Researcher: The target is a GTP pyrophosphokinase from Planctomycetaceae: MDTLHSPVVENAIRVAAEAHKSQKRKSSGIPYIAHPMGVCLILVKAGFHEESILAAAALHDVVEDTALTFEDLEGTFSDEVLQYVREMTEEKETLEGAKRSWRDRKRDHIEVMQQASLGARAIELADKLHNLEAMLFDLQTEDRAEFWGHFGAPPEEIVQYYHSMIEAAGQSDERLVPLVKNCLSRLDELQKHMP

The starting design is a 92-residue minibinder: MTEEEREELERRIMLFILRTFARVVRDLLREKRLKGGMTLEEGEKEFRKAAPDAYRFAKLLMKDPGLYEELVSAAVEFFREFWKESVAEDAQ

Computed backbone of the complex, before any changes:
């Protein structure tokens, strides 16, 4: 189907923009909505034109990073869209309400992506590609120690996480090959900037 | 589908997304315009900060810097049009 005039994608973008309106990217201060928009553009260029995938890409951080819940999104977006967003969303707390460590959250999310739908895996790879490009851009002008200090883990663990996630999300489907190749190329470049 | 047809389809979908983005950012800035006196020039500067960030990866994938410039220019023109439309609507 042609997504040139998709009310679903438009509504997803509008909901995401409102939800993220006070949020900035931590390393650069640029408005956060630029990130999900970049993810959508990457997906289109990689050949993913499905409106459910593009809508979910726009929404992919809404539950994780804002006060909106899956209950808030039900009735507005299809089960397919919401399933992609669920697959993209990390659990930040244990069932008892304790905050989970960075390492535990990432390990568990890699396991989710190994079993995730093609749509969610495409979104994950596009998300990682956008983040890798943003990191490489910031490293052109930012002090390396200061840059790496923004993360909740040492640089070697960040790089290993990206490699593991790209491998998990990128398996078994030729539609994902362009995203995987670009992710690995940018990750190789990032490794050159490790302390 | 030919390579040319595929590229044109991708371009049209990207323009749809950018047009929507421009409208949404215009709406987010409306309160700053109404309460803070933000001018079109100031709003455009804010939009230009976000739009290039969204395109950073696309520059690497496109291998065509002319297409990148076209998309950014189109997005800015959408934003300017929507800004003026919002001003006119608020003046009614």
């Amino acid at each position: 189907m042609d997504t040139l005039h998709s009310p679903v994608v438009e509504n997803a973008i509008r909901v995401a923009a409102e939800a993220h309106k006070s949020q900035k990217r931590k390393s650069s201060g640029i408005p956060y909505i630029a990130h999900p928009m970049g993810v959508c553009l990457i997906l289109v260029k990689a050949g993913f034109h499905e409106e459910s995938i593009l809508a979910a890409a726009a929404l992919h951080d809404v539950v994780e990073d804002t006060a909106l819940t899956f209950e808030d999104l039900e009735g507005t977006f299809s089960d397919e869209v919401l399933q992609y967003v669920r697959e993209m969303t990390e659990e930040k707390e244990t069932l008892e309400g304790a905050k989970r460590s960075w390492r535990d959250r990432k390990r568990d999310h890699i396991e989710v992506m190994q079993q995730a739908s093609l749509g969610a895996r495409a979104i994950e790879l596009a998300d990682k590609l956008h983040n890798l490009e943003a990191m490489l851009f910031d490293l052109q002008t930012e002090d390396r120690a200061e840059f790496w200090g923004h993360f909740g883990a040492p640089p070697e663990e960040i790089v290993q996480y990206y490699h593991s996630m790209i491998e998990a999300a990128g398996q078994s489907d030729e539609r994902l090959v362009p995203l995987v190749k670009n992710c690995l190329s940018r990750l190789d470049e990032l490794q050159k900037h490790m302390p | 589908m030919t390579e040319e047809e595929r590229e044109e389809l991708e371009r049209r979908i990207m323009l749809f997304i950018l047009r929507t983005f421009a409208r949404v950012v215009r709406d987010l800035l409306r309160e700053k315009r109404l309460k803070g006196g933000m001018t079109l020039e100031e709003g455009e500067k804010e939009f230009r900060k976000a739009a290039p960030d969204a395109y950073r990866f696309a520059k690497l994938l496109m291998k065509d810097p002319g297409l990148y410039e076209e998309l950014v220019s189109a997005a800015v023109e959408f934003f300017r049009e929507f800004w003026k439309e919002s001003v006119a609507e608020d003046a009614q």

Where does it sit?

Modeller: The binder's first helix lies across a largely hydrophobic target surface that includes Leu4, Ile13, Met37, Leu41 and Val44, with salt bridges at the edges. Its second helix shares target Leu41 and reaches His130, Glu133 and Phe137. All structures and outcomes here are computed, with none measured in an assay.

Researcher: Assuming the binder's Tyr55Leu variant were built, would it beat the starting design?

Modeller: Most likely, yes, by prediction, and it becomes the running best. Both side chains rest against target Leu41, so the smaller, aliphatic leucine may simply fit that hydrophobic spot better. The gain comes although binder Arg23 loses its salt bridge to target Glu10.

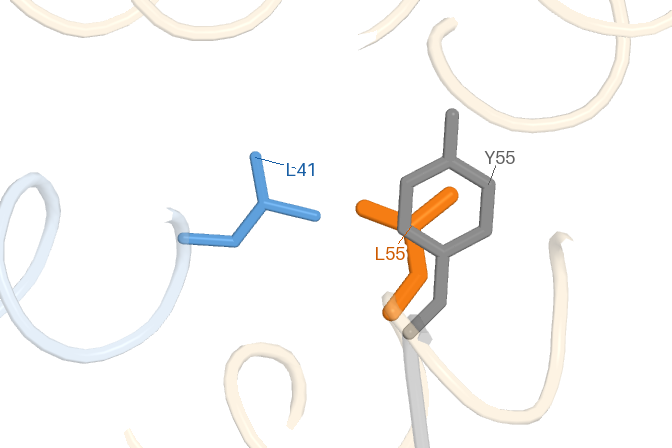
Tyr55Leu beside target Leu41, with the old side chain gray, the new one orange and the target blue. Here and below, any dashes link polar atoms that lie close in one sampled model; the text follows the consensus of the predictions, so the two can differ.

Researcher: Tighter or looser binding after Glu10Arg?

Modeller: Neither, really, as modelled. Arginine keeps contact with target Val44 but gives up the salt bridge to Lys45. Binder Glu7 pairs with that lysine instead, which may compensate. Edits that only tie are not carried forward.

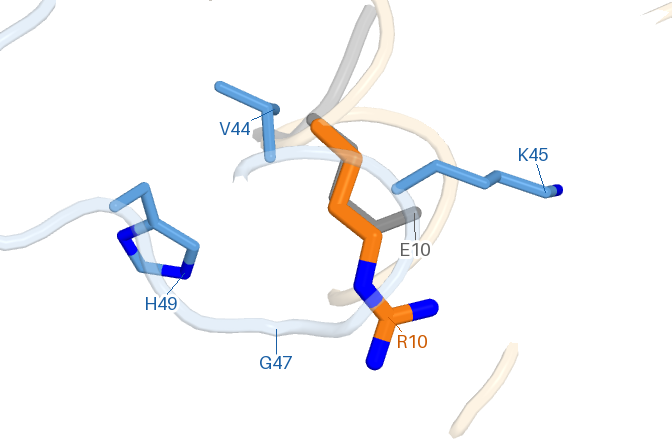
Glu10Arg near target Val44, Lys45 and His49.

Researcher: Would Leu60Ala disrupt binding?

Modeller: No, predicted binding looks undisturbed. Leucine lies against target Glu133 and Arg186, whereas alanine hardly reaches the surface. Binder Leu61 picks up target Ile42, Leu129 and Asn182, perhaps covering the loss.

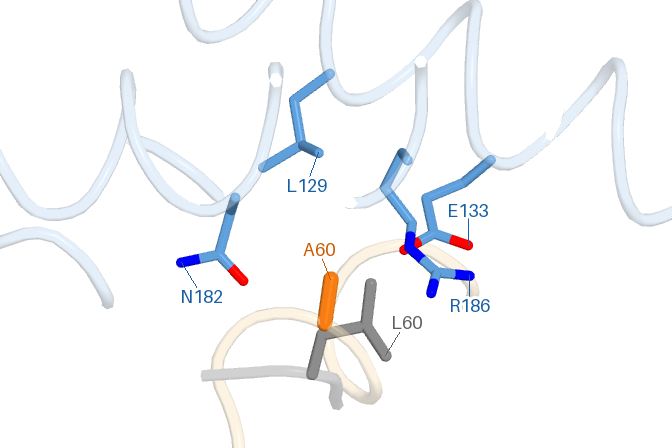
Leu60Ala near target Glu133, Asn182 and Arg186.

Researcher: Does Leu9Ile make the binder stick better?

Modeller: No, computed binding stays roughly where it was. Either isomer only grazes target Leu4 and His49. A new backbone hydrogen bond between binder Arg12 and target Leu4 brings no evident benefit.

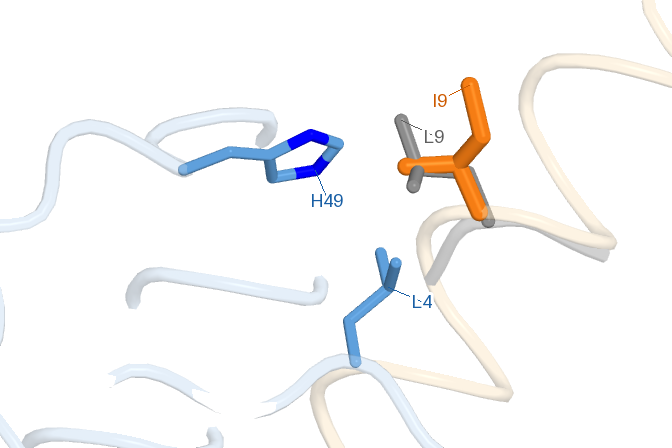
Leu9Ile near target Leu4 and His49.

Researcher: Would a variant with Asp53Glu, Arg56Met and Ala58Val beat the running best?

Modeller: Yes, it is expected to, and these edits join Tyr55Leu in the running best. Binder Glu53 keeps the salt bridge to target Arg25 and adds packing against Ala34 and His130. Where arginine met only target Phe137, methionine also contacts His130, Glu133 and Ala134. Binder position 58 loses touch with target Leu41. Broader packing may explain the gain, but no edit can take the credit alone.

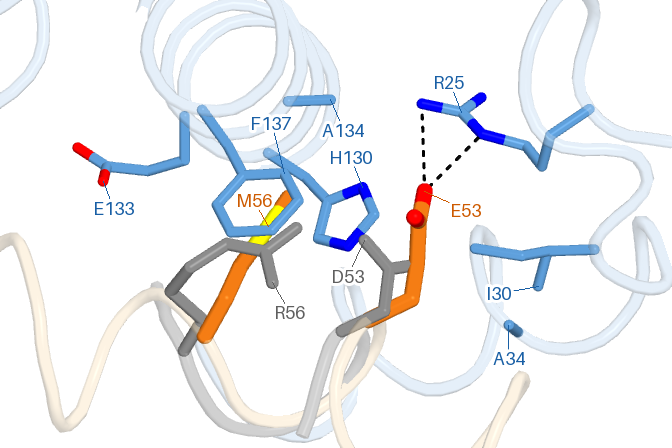
Asp53Glu and Arg56Met near target Arg25, His130, Glu133 and Phe137.

Researcher: Tighter or looser after Leu28Asp?

Modeller: Neither, in the prediction. Contact with target Ala17 gives way to a negative charge near target Glu18. That looks unfavorable, so the tie suggests this position contributes little.

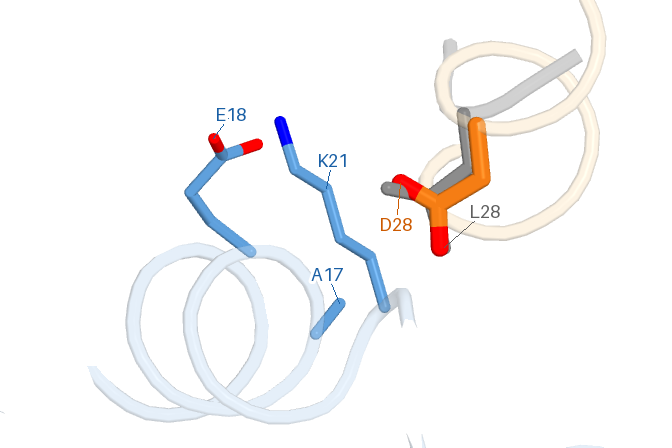
Leu28Asp near target Ala17, Glu18 and Lys21.

Researcher: Would Leu61Phe disrupt binding?

Modeller: Yes, modelled binding suffers, so leucine stays. The ring keeps target Leu129 and Asn182 but trades Arg186 for Lys45. Binder Leu18, Leu28 and Ala54 also lose contacts, suggesting that the extra bulk shifts the binder on the site.

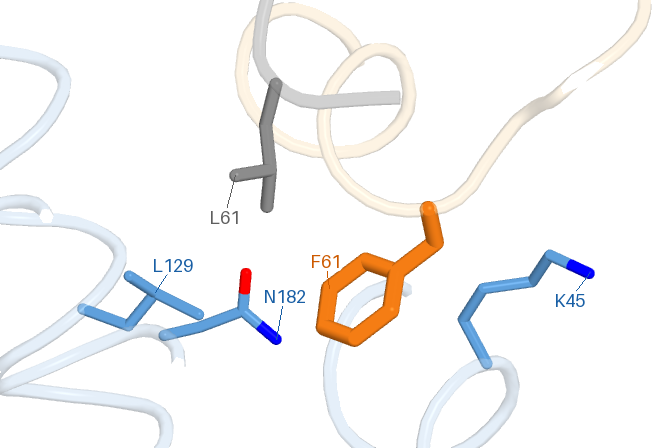
Leu61Phe near target Lys45, Leu129 and Asn182, with the old binder laid onto the new pose.

Researcher: Do Val24Thr, Phe57Gly and Leu60Met together improve binding?

Modeller: No, predicted binding is about level. Threonine keeps target Ala17 but loses Ile13 and Arg14, and glycine gives up the ring's packing on target Leu41, Ile42 and Lys45. Binder Val58 now meets target Leu41 and Ile42, while the methionine reaches Glu133, Asn182 and Arg186, possibly making up the difference.

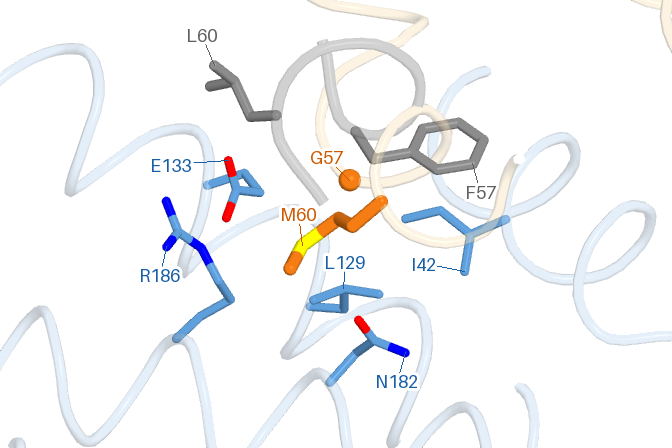
Leu60Met and Phe57Gly near target Ile42, Glu133 and Arg186, with the old binder laid onto the new pose.

Researcher: If built, would a variant with Glu10Tyr, Phe21Trp and Ala54Val beat the running best?

Modeller: Probably not; they are predicted to be even. Tyrosine swaps the salt bridge to target Lys45 for wider packing, and valine adds target Ala34. Tryptophan keeps target Met37 but loses Ile33 and Ala34, so gains and losses may cancel.

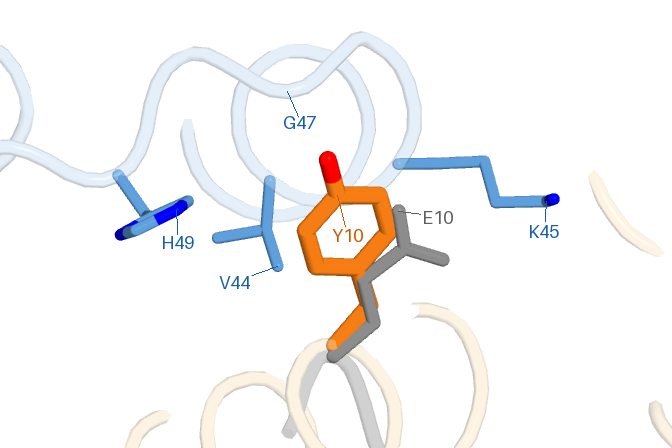
Glu10Tyr near target Val44, Lys45, Gly47 and His49.

Researcher: Tighter or looser after Met14Leu, Glu53Arg and Phe78Leu?

Modeller: Neither, as computed. Binder position 14 loses target Lys45, and position 78 loses target Met1. Arginine keeps the glutamate's packing and backbone hydrogen bond, and pairs with target Asp138 instead of Arg25. Either charge can apparently find a partner here.

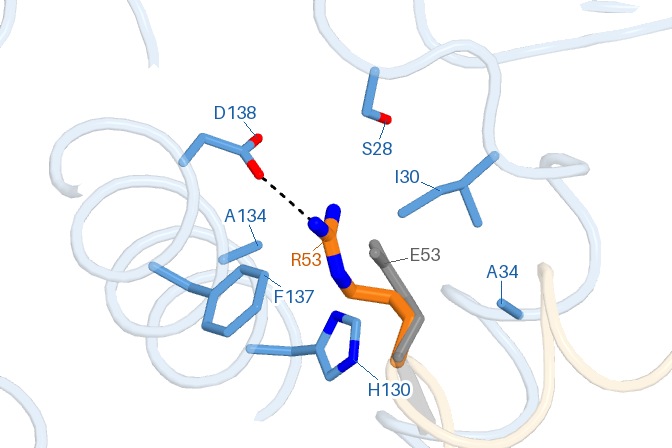
Glu53Arg near target Ile30, His130 and Asp138.

Researcher: Would Ala54Met, Phe57Gly and Leu60Ala disrupt binding?

Modeller: Yes, predicted binding weakens, and the edits are dropped. Methionine adds target Leu41, but glycine and alanine scarcely reach the target. Leu60Ala is tolerated alone on an earlier design, as is Phe57Gly in the step with Leu60Met. Removing both large side chains may be too much, though Ala54Met could also contribute.

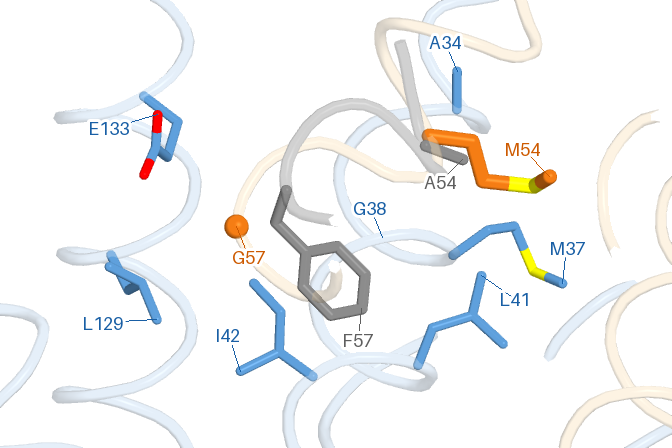
Ala54Met and Phe57Gly near target Met37, Leu41 and Ile42.

Researcher: Does Phe16Arg make the binder stick better?

Modeller: No, modelled binding hardly moves. Phenylalanine covers target Leu4, His5, Ser6, Val9 and Glu10, while arginine just brushes Leu4. The contacts do not explain why that loss is tolerated.

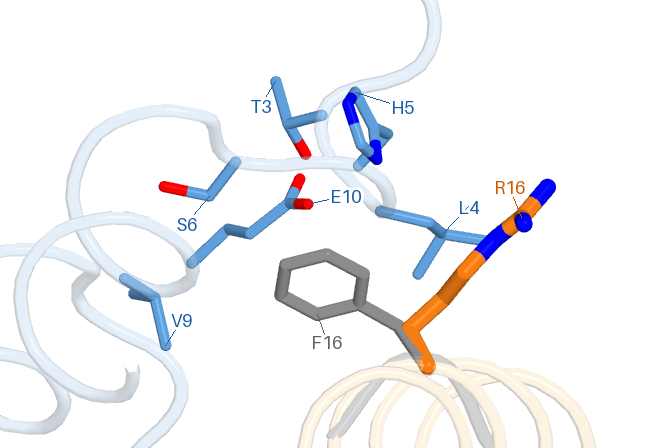
Phe16Arg near target Leu4, His5, Val9 and Glu10.

Researcher: Would a variant with Phe16Thr, Leu55Val and Phe57Leu beat the running best?

Modeller: Probably not; it is predicted to fall far short. Threonine retains only target Leu4, valine barely reaches target Leu41, and binder Leu57 leaves target Leu41 and Lys45 for His130 and Glu133. Since positions 16 and 57 tolerate drastic changes in other steps, shortening binder Leu55 is a plausible cause, but it is not isolated.

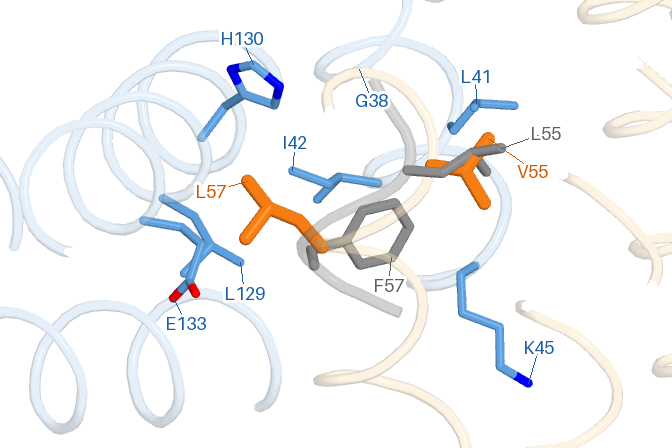
Phe57Leu and Leu55Val near target Leu41, Ile42, Lys45 and Glu133.

Researcher: Tighter or looser after Arg12Lys, Phe16Leu and Met56Asp?

Modeller: Looser, by prediction, so the running best stands. Lysine keeps target Leu4, and leucine retains only target His5 and Glu10. Aspartate makes no lasting contact, perhaps because target Glu133 repels it. Binder Arg23 and Asp27 also lose their salt bridges, so the cause may be shared.

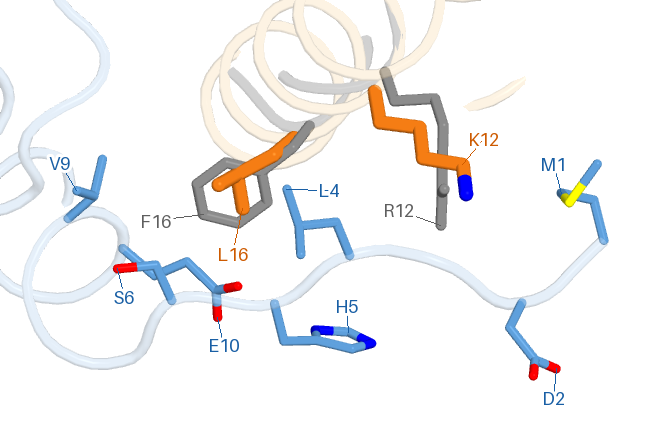
Phe16Leu and Arg12Lys near target Leu4, His5 and Glu10.

Researcher: Would Glu10Lys, Leu28Lys and Leu60Ile disrupt binding?

Modeller: Yes, computed binding is far worse, and none is kept. Binder Lys10 replaces the salt bridge to target Lys45 with a hydrogen bond to its backbone. Binder Lys28 leaves target Ala17 and skims Lys21, and isoleucine loses target Phe137. Placing lysines near target lysines may hurt, but each position tolerates another edit alone, including Glu10Arg, so charge is an incomplete explanation.

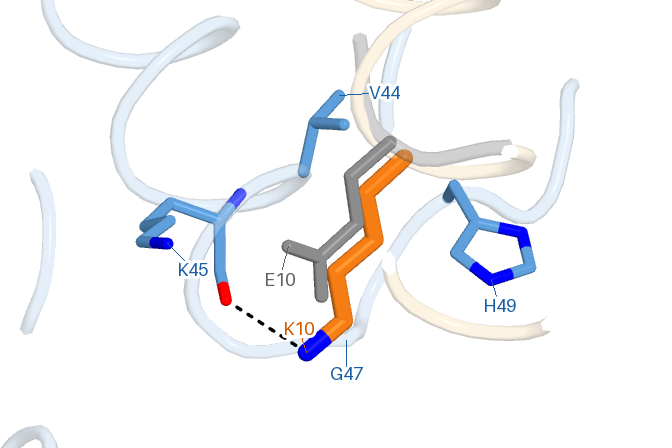
Glu10Lys near target Val44, Lys45 and His49.

Researcher: Does Phe78Met improve binding?

Modeller: No, it is expected to stay about the same. The ring, on the binder's third helix, touches target Met1, while methionine finds no steady partner. That contact seems dispensable.

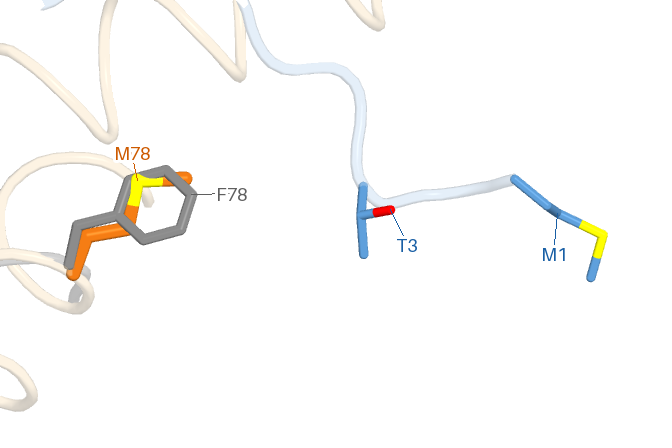
Phe78Met near target Met1 and Thr3.

Researcher: Assuming Leu9Tyr were built, would it beat the running best?

Modeller: Probably not; the prediction has them even. Tyrosine keeps target His49 and adds Leu4. Taken with Leu9Ile, this suggests that side chain shape matters little here.

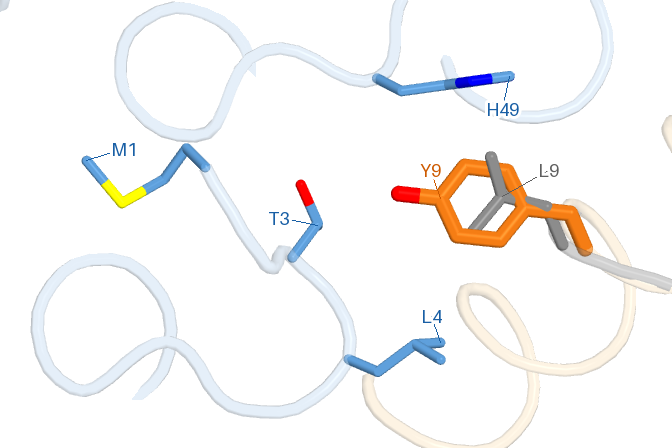
Leu9Tyr near target Leu4 and His49.

Researcher: Tighter or looser after Met56Asn?

Modeller: Neither, really, as modelled. Asparagine loses target His130, Glu133 and Ala134 and only grazes Phe137. This casts doubt on methionine's packing as the source of the earlier gain. Removing arginine, or either accompanying edit, may matter more.

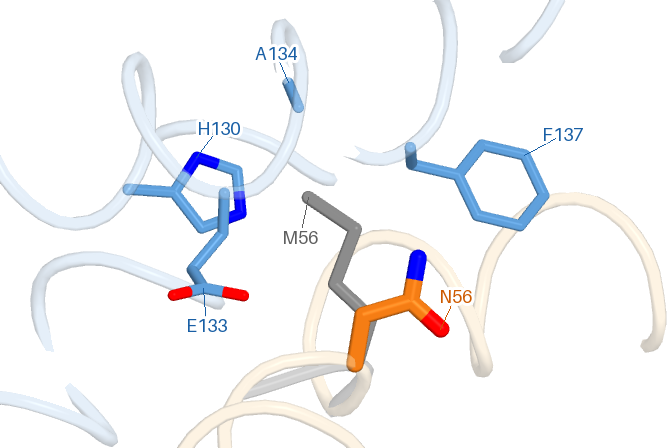
Met56Asn near target His130, Glu133, Ala134 and Phe137.

Researcher: Which design is best overall?

Modeller: The one carrying Asp53Glu, Tyr55Leu, Arg56Met and Ala58Val, which is predicted to bind far better than the start, with a confidently modelled interface: MTEEEREELERRIMLFILRTFARVVRDLLREKRLKGGMTLEEGEKEFRKAAPEALMFVKLLMKDPGLYEELVSAAVEFFREFWKESVAEDAQ

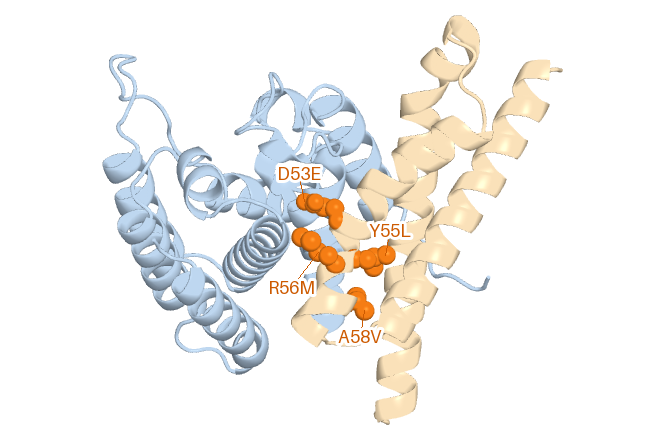
The final complex, with the target pale blue, the binder pale orange and side chains that differ from the start as orange spheres.

Researcher: What does this target want from a binder?

Modeller: The predictions favor hydrophobic cover around target Met37, Leu41 and Val44. Binder Ile13, Met14, Ile17, Leu18 and Phe21 supply it from the first helix, though their importance is inferred from contacts, and Ala54, Leu55 and Phe57 supply it from the second. The clearest preferences are for leucine over tyrosine at binder position 55 and leucine over phenylalanine at 61. Binder Glu53, Met56 and Val58 are favored as a group, although a long side chain of either charge seems acceptable at 53, and neutral asparagine serves at 56.

Binder positions 9, 10, 16, 28, 60 and 78 each accept single edits, but that freedom does not reliably extend to combinations. The predictions argue against the combinations that strip both 57 and 60, shrink 16, 55 and 57 together, put aspartate at 56 alongside changes at 12 and 16, or pair lysines at 10 and 28 with isoleucine at 60.